# Minibinder changes against an actinomycete methyltransferase domain-containing protein

The target is a methyltransferase domain-containing protein from Actinomycetes.

Target sequence: MEQREGYAPGWSDDVLSMMGRRKAGDRAAFVLPFLAHAARLVDVGCGPGSITAGLAQAAPTVSVLGVDREDSQVALAREGARAAGATNVEFEQGSAYDLPVADRNVDVVFAHAVFEHLADPVRALVEFGRVLRPGGVVAVSSSDWSHAQLDPFDEEVEQALEGHYLLRRRAGGDPFMGSVLAGLVADAGFVDVVAQRADRVDMAYDELARYVGARVHAALDDSAPDATPADLEQLQRAAQAAQRWASRRGRFTQCWVEVTARWPLRTGAPPSPAPTPPAPTRRR

Starting binder: MKIRRYGDHLLLIFRTRSGRKVEVAIFEPRPDRYYVLVEVEGEKLLRYYIGLSTRELIELIEELEEE

Folding the sequences together gives this model.
């Protein structure tokens, strides 16, 4: 644990930074290069704050704010950060559409696994632009179920997943958000947009089946008043398929698309060339 | 070429003339205005396009096929 004489400078900021990079994990690695000269970062949709605390430890000179719309998540995040000894991090309740941050007040906005759930991702990007200083960075990532790797993949797995996609769309989200995220970011006025895939193990194959089944069953029990008879029939089939799928063995690797971009240095500046290839000049 | 539909998203899968696999994800957020995300085998970064018309989309796919 701790001991004054047994620990030389190795328990310094350098050691704590290394430990924070491990907690930030592979999900936040793509934002780390932008933190070397940042003073402030906001983590939007921080959940219980494990990634947020990891970012704070990986970049001890950065003031980190985690924001989540759920007070219970904020409470968990505060407890977790105290337990991890992360001192350059705070948490607040807030919305991706109305962050508790003043105009032009942060250097980096980070959001992992948020955009696929948003009914209005454009409005969130406008808000991210509001809080960023000129030249500030957005770093966002979303899953893309169109590139999920499932083996085996057959009609049973597909039928279950179609129920999951239906529920995501009914909630106003997009299960294929990773495919449009770079376009949305560029269209919102961000420049120097860079996108890449990152394949990740989100959960075990059978865990996914149980997760999908639980989501579909909850929706059927809720008796959603705006569901059509066809939607209900699809959800019932998905529930049966997920139940049969849950006893099967297999592999699941989720596709994530990671996007970084910069807020322009000045209003009205010509757009910087897109990475490869640039956006067409007749976008509109 | 394979074509798959994912709701309002279309995925095209093919190989270029040089034999590289290409996946093109297409979304039309506004009429005749496409967002396109392209993955090319061997390239680490994804290519993206916004505001393409249908004609420009066809030209892009044709250019990709010739790579």
């Amino acid at each position: 644990m701790e001991q004054r004489e047994g620990y030389a400078p190795g328990w310094s900021d350098d050691v704590l930074s290394m430990m924070g990079r491990r907690k930030a994990g592979d999900r936040a690695a793509f934002v780390l290069p932008f933190l070397a000269h940042a003073a402030r970062l906001v983590d939007v949709g921080c959940g219980p704050g494990s990634i947020t605390a990891g970012l704070a430890q990986a970049a001890p000179t950065v003031s980190v704010l985690g924001v989540d719309r759920e007070d219970s998540q904020v409470a968990l995040a505060r407890e977790g950060a105290r337990a991890a000894g992360a001192t350059n991090v705070e948490f607040e309740q807030g919305s991706a559409y109305d962050l508790p941050v003043a105009d032009r007040n942060v250097d980096v906005v980070f959001a992992h696994a948020v955009f696929e759930h948003l009914a209005d991702p454009v409005r969130a990007l406008v808000e991210f632009g509001r809080v960023l200083r000129p030249g500030g960075v957005v770093a966002v990532s979303s899953s893309d179920w169109s590139h999920a790797q499932l083996d085996p993949f057959d009609e049973e797995v597909e039928q279950a997943l179609e129920g999951h996609y239906l529920l995501r769309r009914r909630a106003g989200g997009d299960p294929f958000m990773g495919s449009v995220l770079a376009g949305l970011v560029a269209d919102a006025g961000f420049v120097d947009v860079v996108a890449q895939r990152a394949d990740r193990v989100d959960m075990a194959y059978d865990e996914l089946a149980r997760y999908v089944g639980a989501r579909v069953h909850a929706a059927l029990d809720d008796s959603a008043p705006d569901a059509t008879p066809a939607d209900l029939e699809q959800l019932q089939r998905a529930a049966q398929a997920a139940q049969r799928w849950a006893s099967r063995r297999g592999r699941f690797t989720q596709c994530w698309v990671e996007v970084t971009a910069r807020w322009p240095l000045r209003t009205g500046a010509p757009p910087s060339p897109a990475p490869t290839p640039p956006a067409p000049t007749r976008r509109r | 070429m394979k074509i798959r539909r994912y709701g309002d998203h279309l995925l095209l899968i093919f190989r270029t003339r040089s034999g590289r696999k290409v996946e093109v994800a297409i979304f039309e957020p506004r009429p005749d205005r496409y967002y396109v995300l392209v993955e090319v085998e061997g390239e680490k970064l994804l290519r993206y396009y916004i505001g393409l018309s249908t004609r420009e989309l066809i030209e892009l796919i044709e250019e990709l096929e010739e790579e």

Every structure and binding outcome here is a computed prediction, not a measurement.

## Candidate 1: E23D and A25G

After E23D and A25G, predicted affinity is lower than for the starting binder, our reference. Both sit on the binder's third strand. E23 hydrogen-bonds to target H147, whereas the shorter aspartate only rests against it, and glycine gives up A25's faint contact with target S179. Glycine also tends to destabilize strands, so either change could be responsible.

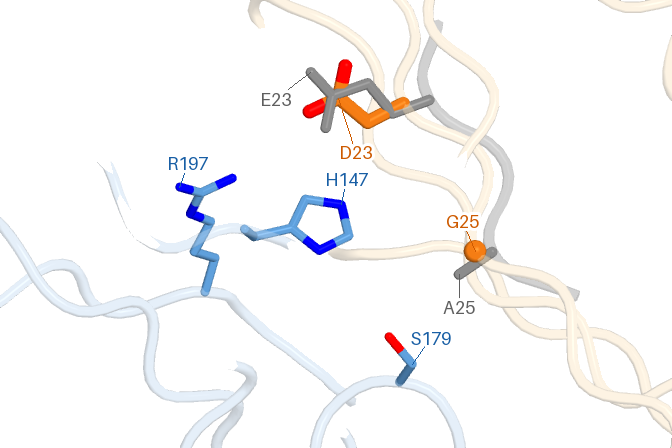
E23D and A25G near target H147, S179 and R197, with old side chains gray, new ones orange and target residues blue. Each close-up shows one of several predicted models, with close polar atoms joined by dashes; the text counts only contacts that most of the models share.

## Candidate 2: H9K and E23N

Carrying H9K and E23N, the binder is predicted to bind far more weakly than the reference. On the second strand, lysine trades H9's hydrogen bond to target D174 for a salt bridge and still touches target F176 and V180. Asparagine loses the hydrogen bond to target H147, while binder L11 and L45 lose their contacts. The new salt bridge apparently cannot compensate.

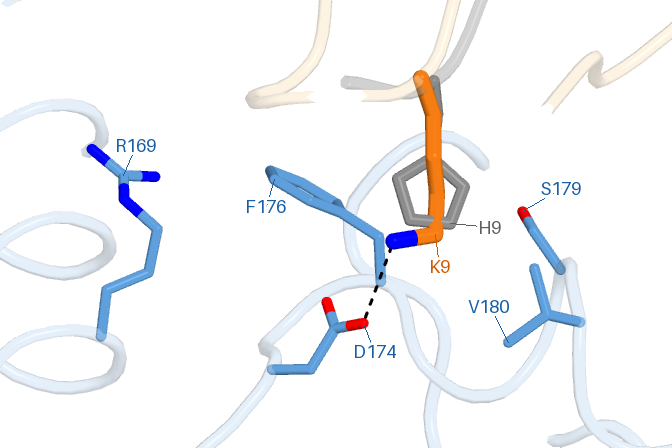
H9K beside target D174, F176, S179 and V180.

## Candidate 3: D8Q and Y35I

D8Q with Y35I likely makes a much looser binder, and no reliable complex emerges. Loop residue D8 only grazes target R169. Y35, on the fourth strand, covers the target helix at V180, G183 and L184 and hydrogen-bonds to D187. Isoleucine has neither that flat ring nor its hydroxyl, making it the likelier cause.

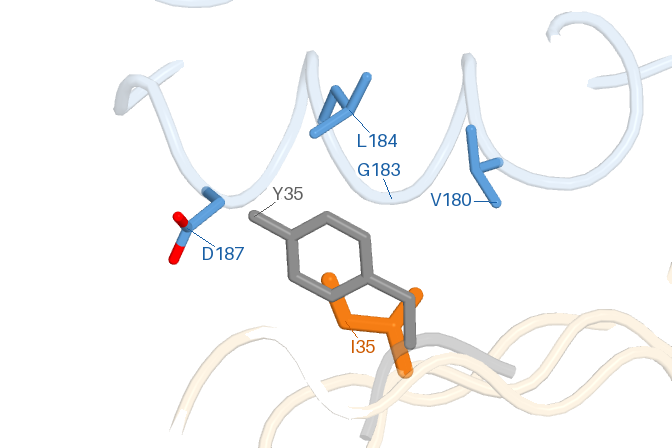
Y35I beside target V180, G183, L184 and D187.

## Candidate 4: Y35H and I50W

Together, Y35H and I50W are a large setback for predicted binding, again leaving the binder's placement uncertain. Histidine keeps a ring but lacks tyrosine's reach. I50, on the fifth strand, lies against target G183, A186 and D187, where tryptophan may be too bulky. The reference stays.

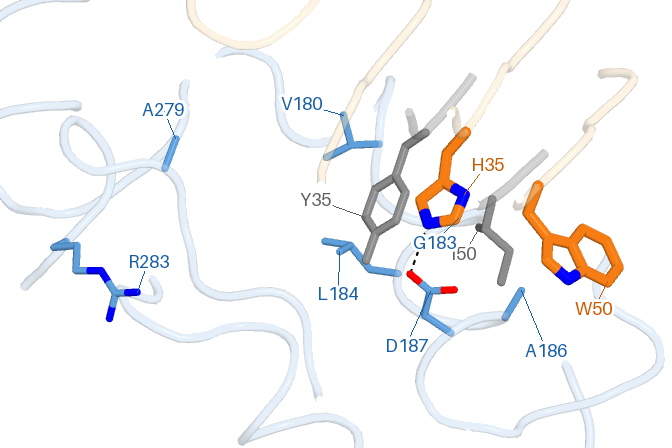
Y35H and I50W near target V180, G183, A186 and D187.

## Candidate 5: I50V and E65K

I50V with E65K appears beneficial to predicted binding, and this becomes the reference. Valine keeps only the contact with target G183, the binder shifts, and its R30 loses a salt bridge to target D187. Position 65, on the binder's helix, has no consistent target contact before or after. A smaller residue at 50 may allow better seating, but the contacts don't explain the gain.

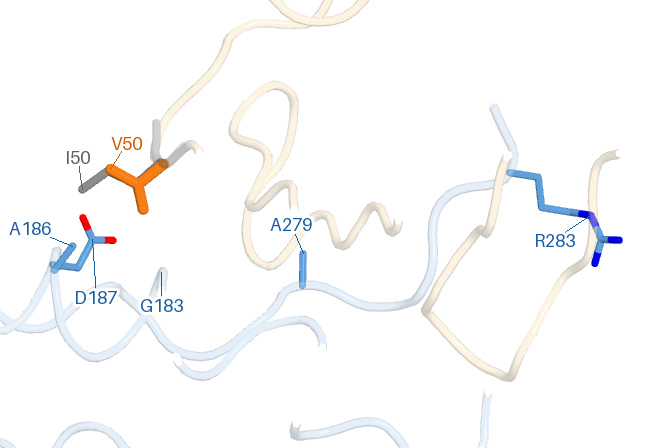
I50V beside target G183, A186 and D187.

## Candidate 6: A25S and F27K

For A25S with F27K, the prediction is an improvement over the reference, so both carry forward. Serine, like alanine, just brushes target H147 and S179. Farther along the third strand, lysine preserves F27's contact with target V180 and adds a salt bridge to D174. A hydrocarbon stem with a charged tip plausibly suits this mixed patch, though the binder also shifts and neither change is tested alone.

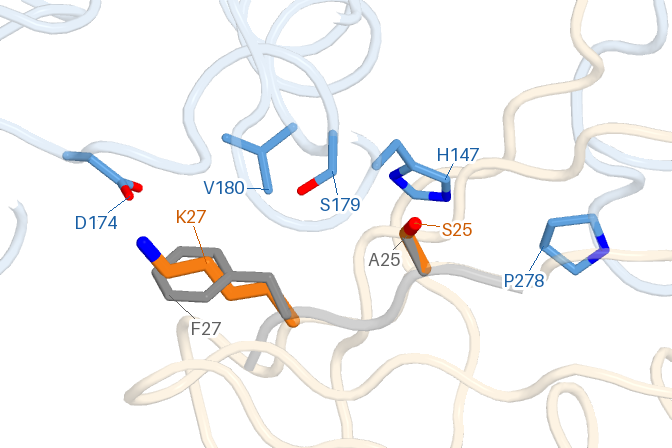
A25S and F27K near target H147, D174, S179 and V180.

## Candidate 7: Y6M and Y49L

After Y6M and Y49L, computed affinity is far lower. On the first strand, methionine retains Y6's contacts with target S146 and F176 and adds Y165. On the fifth, Y49 rests on P280 in the target's tail, a contact leucine loses. Aromatic rings stack well on proline, so that loss may matter, as may removing the ring at position 6.

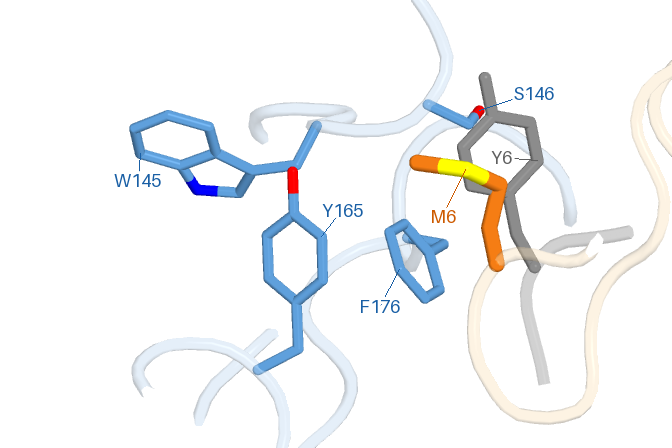
Y6M beside target S146, Y165 and F176.

## Candidate 8: L46F and Y49D

With L46F and Y49D, modelled binding is severely impaired, and the binder has no trustworthy placement. Loop residue L46 makes a backbone hydrogen bond with target A195 and nestles against Q196, R197 and V257. Phenylalanine might disturb that fit at the target's strand edge, while aspartate is a poor substitute for the ring against target P280.

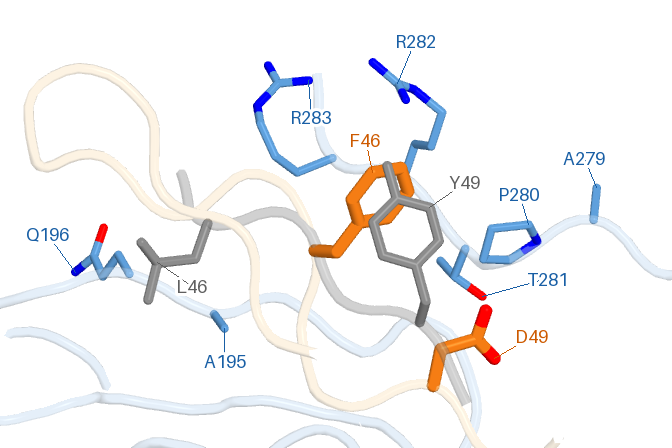
L46F and Y49D, laid onto the earlier design's pose, near target A195, Q196 and P280.

## Candidate 9: H9N and Y49G

H9N and Y49G likely make the binder much looser than the reference. Asparagine loses H9's hydrogen bond to target D174 and only skims F176 and S179. Glycine removes the contact with target P280 and may loosen the binder's strand. Binder V50 regains contact with target D187, apparently too little to offset this.

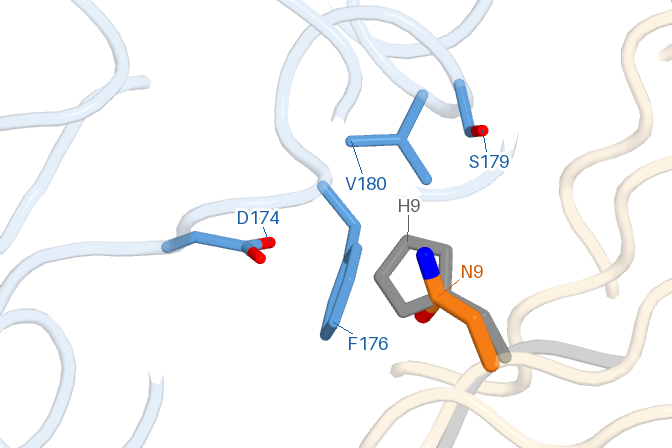
H9N beside target D174, F176, S179 and V180.

## Candidate 10: H9K and Y48E

Introduced together, H9K and Y48E are a major predicted setback, with no dependable complex. Y48, on the fifth strand, lies against target A182, V193 and T281, hydrogen-bonding to T281 and the V193 backbone. Glutamate would put a charge in this largely nonpolar spot. H9K also featured in an earlier steep decline, so both changes are suspect.

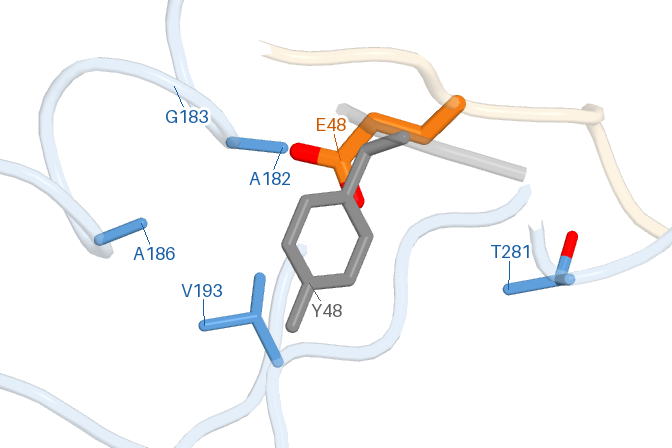
Y48E beside target A182, V193 and T281.

## Candidate 11: E23D and E39D

E23D with E39D appears beneficial in the prediction, giving a new reference. D23 keeps the hydrogen bond to target H147 but drops the salt bridge E23 was making to R197. D39, on the fourth strand, retains its own salt bridge to target R197. Shorter acids may pay less to become ordered, though no added contact explains the gain. In candidate 1, E23D lost that hydrogen bond, so its effect seems to depend on context.

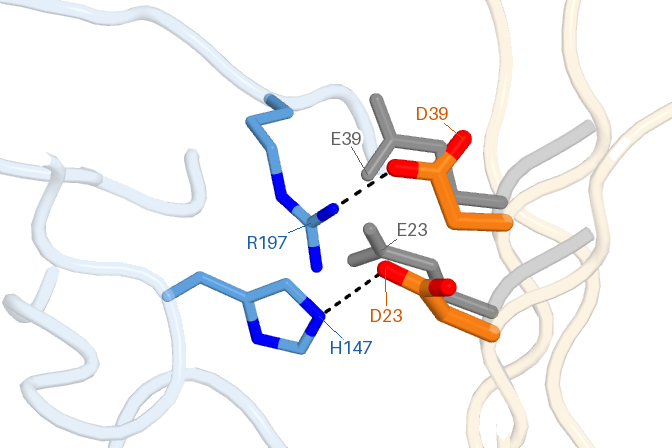
E23D and E39D beside target H147 and R197.

## Candidate 12: S25L and K27Y

The forecast for S25L with K27Y is a steep decline from the reference. Leucine presses more fully against target H147 and S179. Tyrosine still touches target V180 but cannot form K27's salt bridge to D174, and binder H9 loses contact with V180. The missing charge, crowding at position 25, or both could account for this.

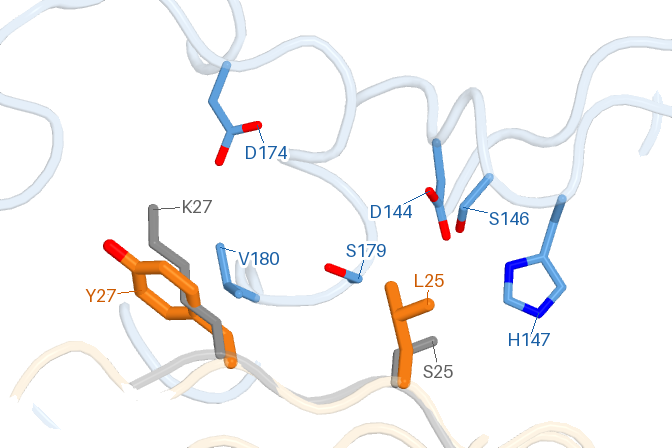
S25L and K27Y near target H147, D174, S179 and V180.

## Candidate 13: E63Y and E67Y

After E63Y and E67Y, expected affinity is about the same, and neither is kept. E63, on the binder's helix, only grazes target R284, and terminal E67 makes no lasting contact. Neither tyrosine engages the target, which fits the neutral result, although the binder shifts and its D23 gains a salt bridge to target R197.

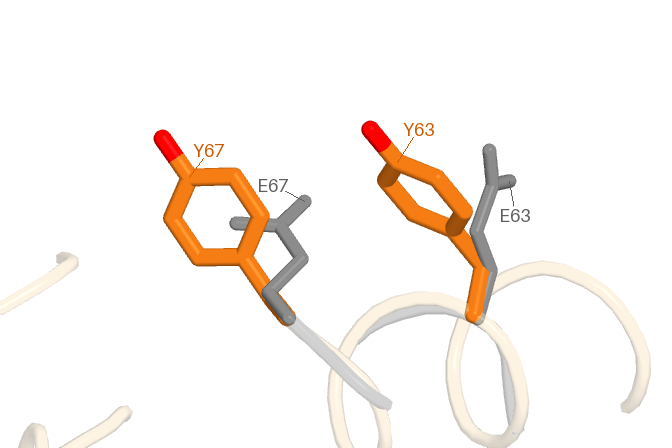
E63Y and E67Y, with the old binder laid onto the new pose and no target residue close enough to draw.

## Candidate 14: D8E and L45R

Carrying D8E and L45R, the binder is essentially unchanged in predicted binding, so the reference stands. D8 sits near the like-charged target D174, whereas glutamate brushes target R169. Arginine preserves loop residue L45's contact with target V194, presumably through its hydrocarbon stem. Binder H9 loses contact with target V180, so small effects may cancel.

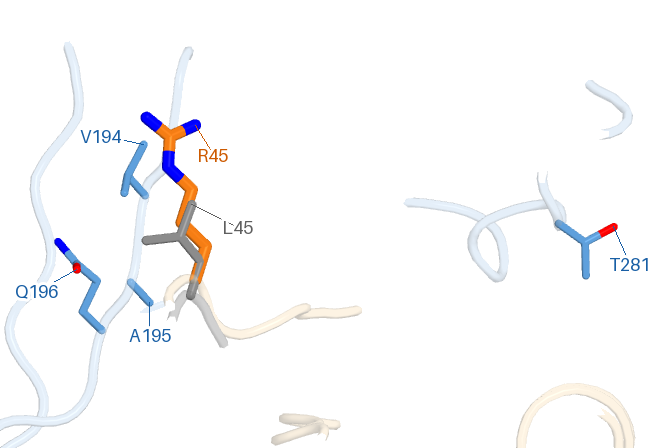
L45R beside target V194, A195 and Q196.

## Candidate 15: Y48F and Y49V

Y48F and Y49V likely make a looser binder than the reference. Phenylalanine keeps target A182 and V193 and exchanges P277 for A186. Valine loses Y49's contacts with target T276 and P277, and binder H9 slips off target D174 and V180. Losing the ring at 49 is a plausible cause, but Y48's hydroxyl may matter too.

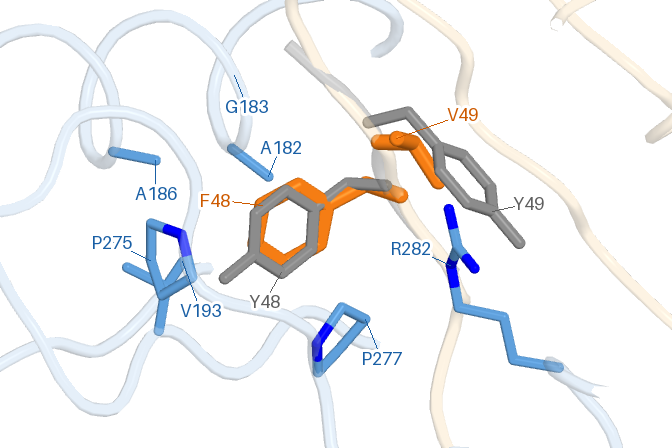
Y48F and Y49V near target A182, A186, V193 and P277.

## The best design and what the target wants

Candidate 11 is the best overall, combining E23D, A25S, F27K, E39D, I50V and E65K. It has a confidently modelled interface and is predicted to bind far better than the starting binder.

Final binder: MKIRRYGDHLLLIFRTRSGRKVDVSIKEPRPDRYYVLVDVEGEKLLRYYVGLSTRELIELIEELKEE

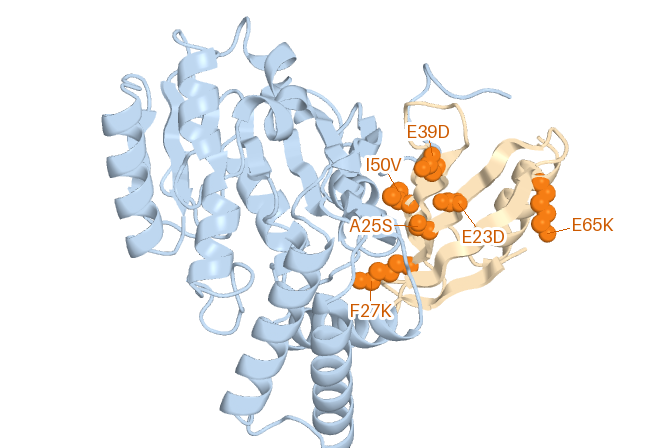
The final complex, with the target pale blue, the binder pale orange and side chains that differ from the start as orange spheres.

Since changes came in pairs, each position's preference is an inference. The predictions favor covering the target helix from V180 to D187 with binder Y35 and Y48, alongside a compact valine at 50. They also favor keeping binder L46 at the strand edge around target A195, and Y6 against target F176. Every candidate replacing binder Y49 fares worse, although its partners in the target's proline-rich tail vary between models.

Among polar contacts, the predictions favor binder H9 and K27 at target D174, and aspartates at 23 and 39 facing target H147 and R197, respectively. Binder positions 8, 45, 63 and 67 look more tolerant.

The models argue against replacing H9 or the interface tyrosines, adding bulk at 25, 46 or 50, and putting glycine in the binder's strands.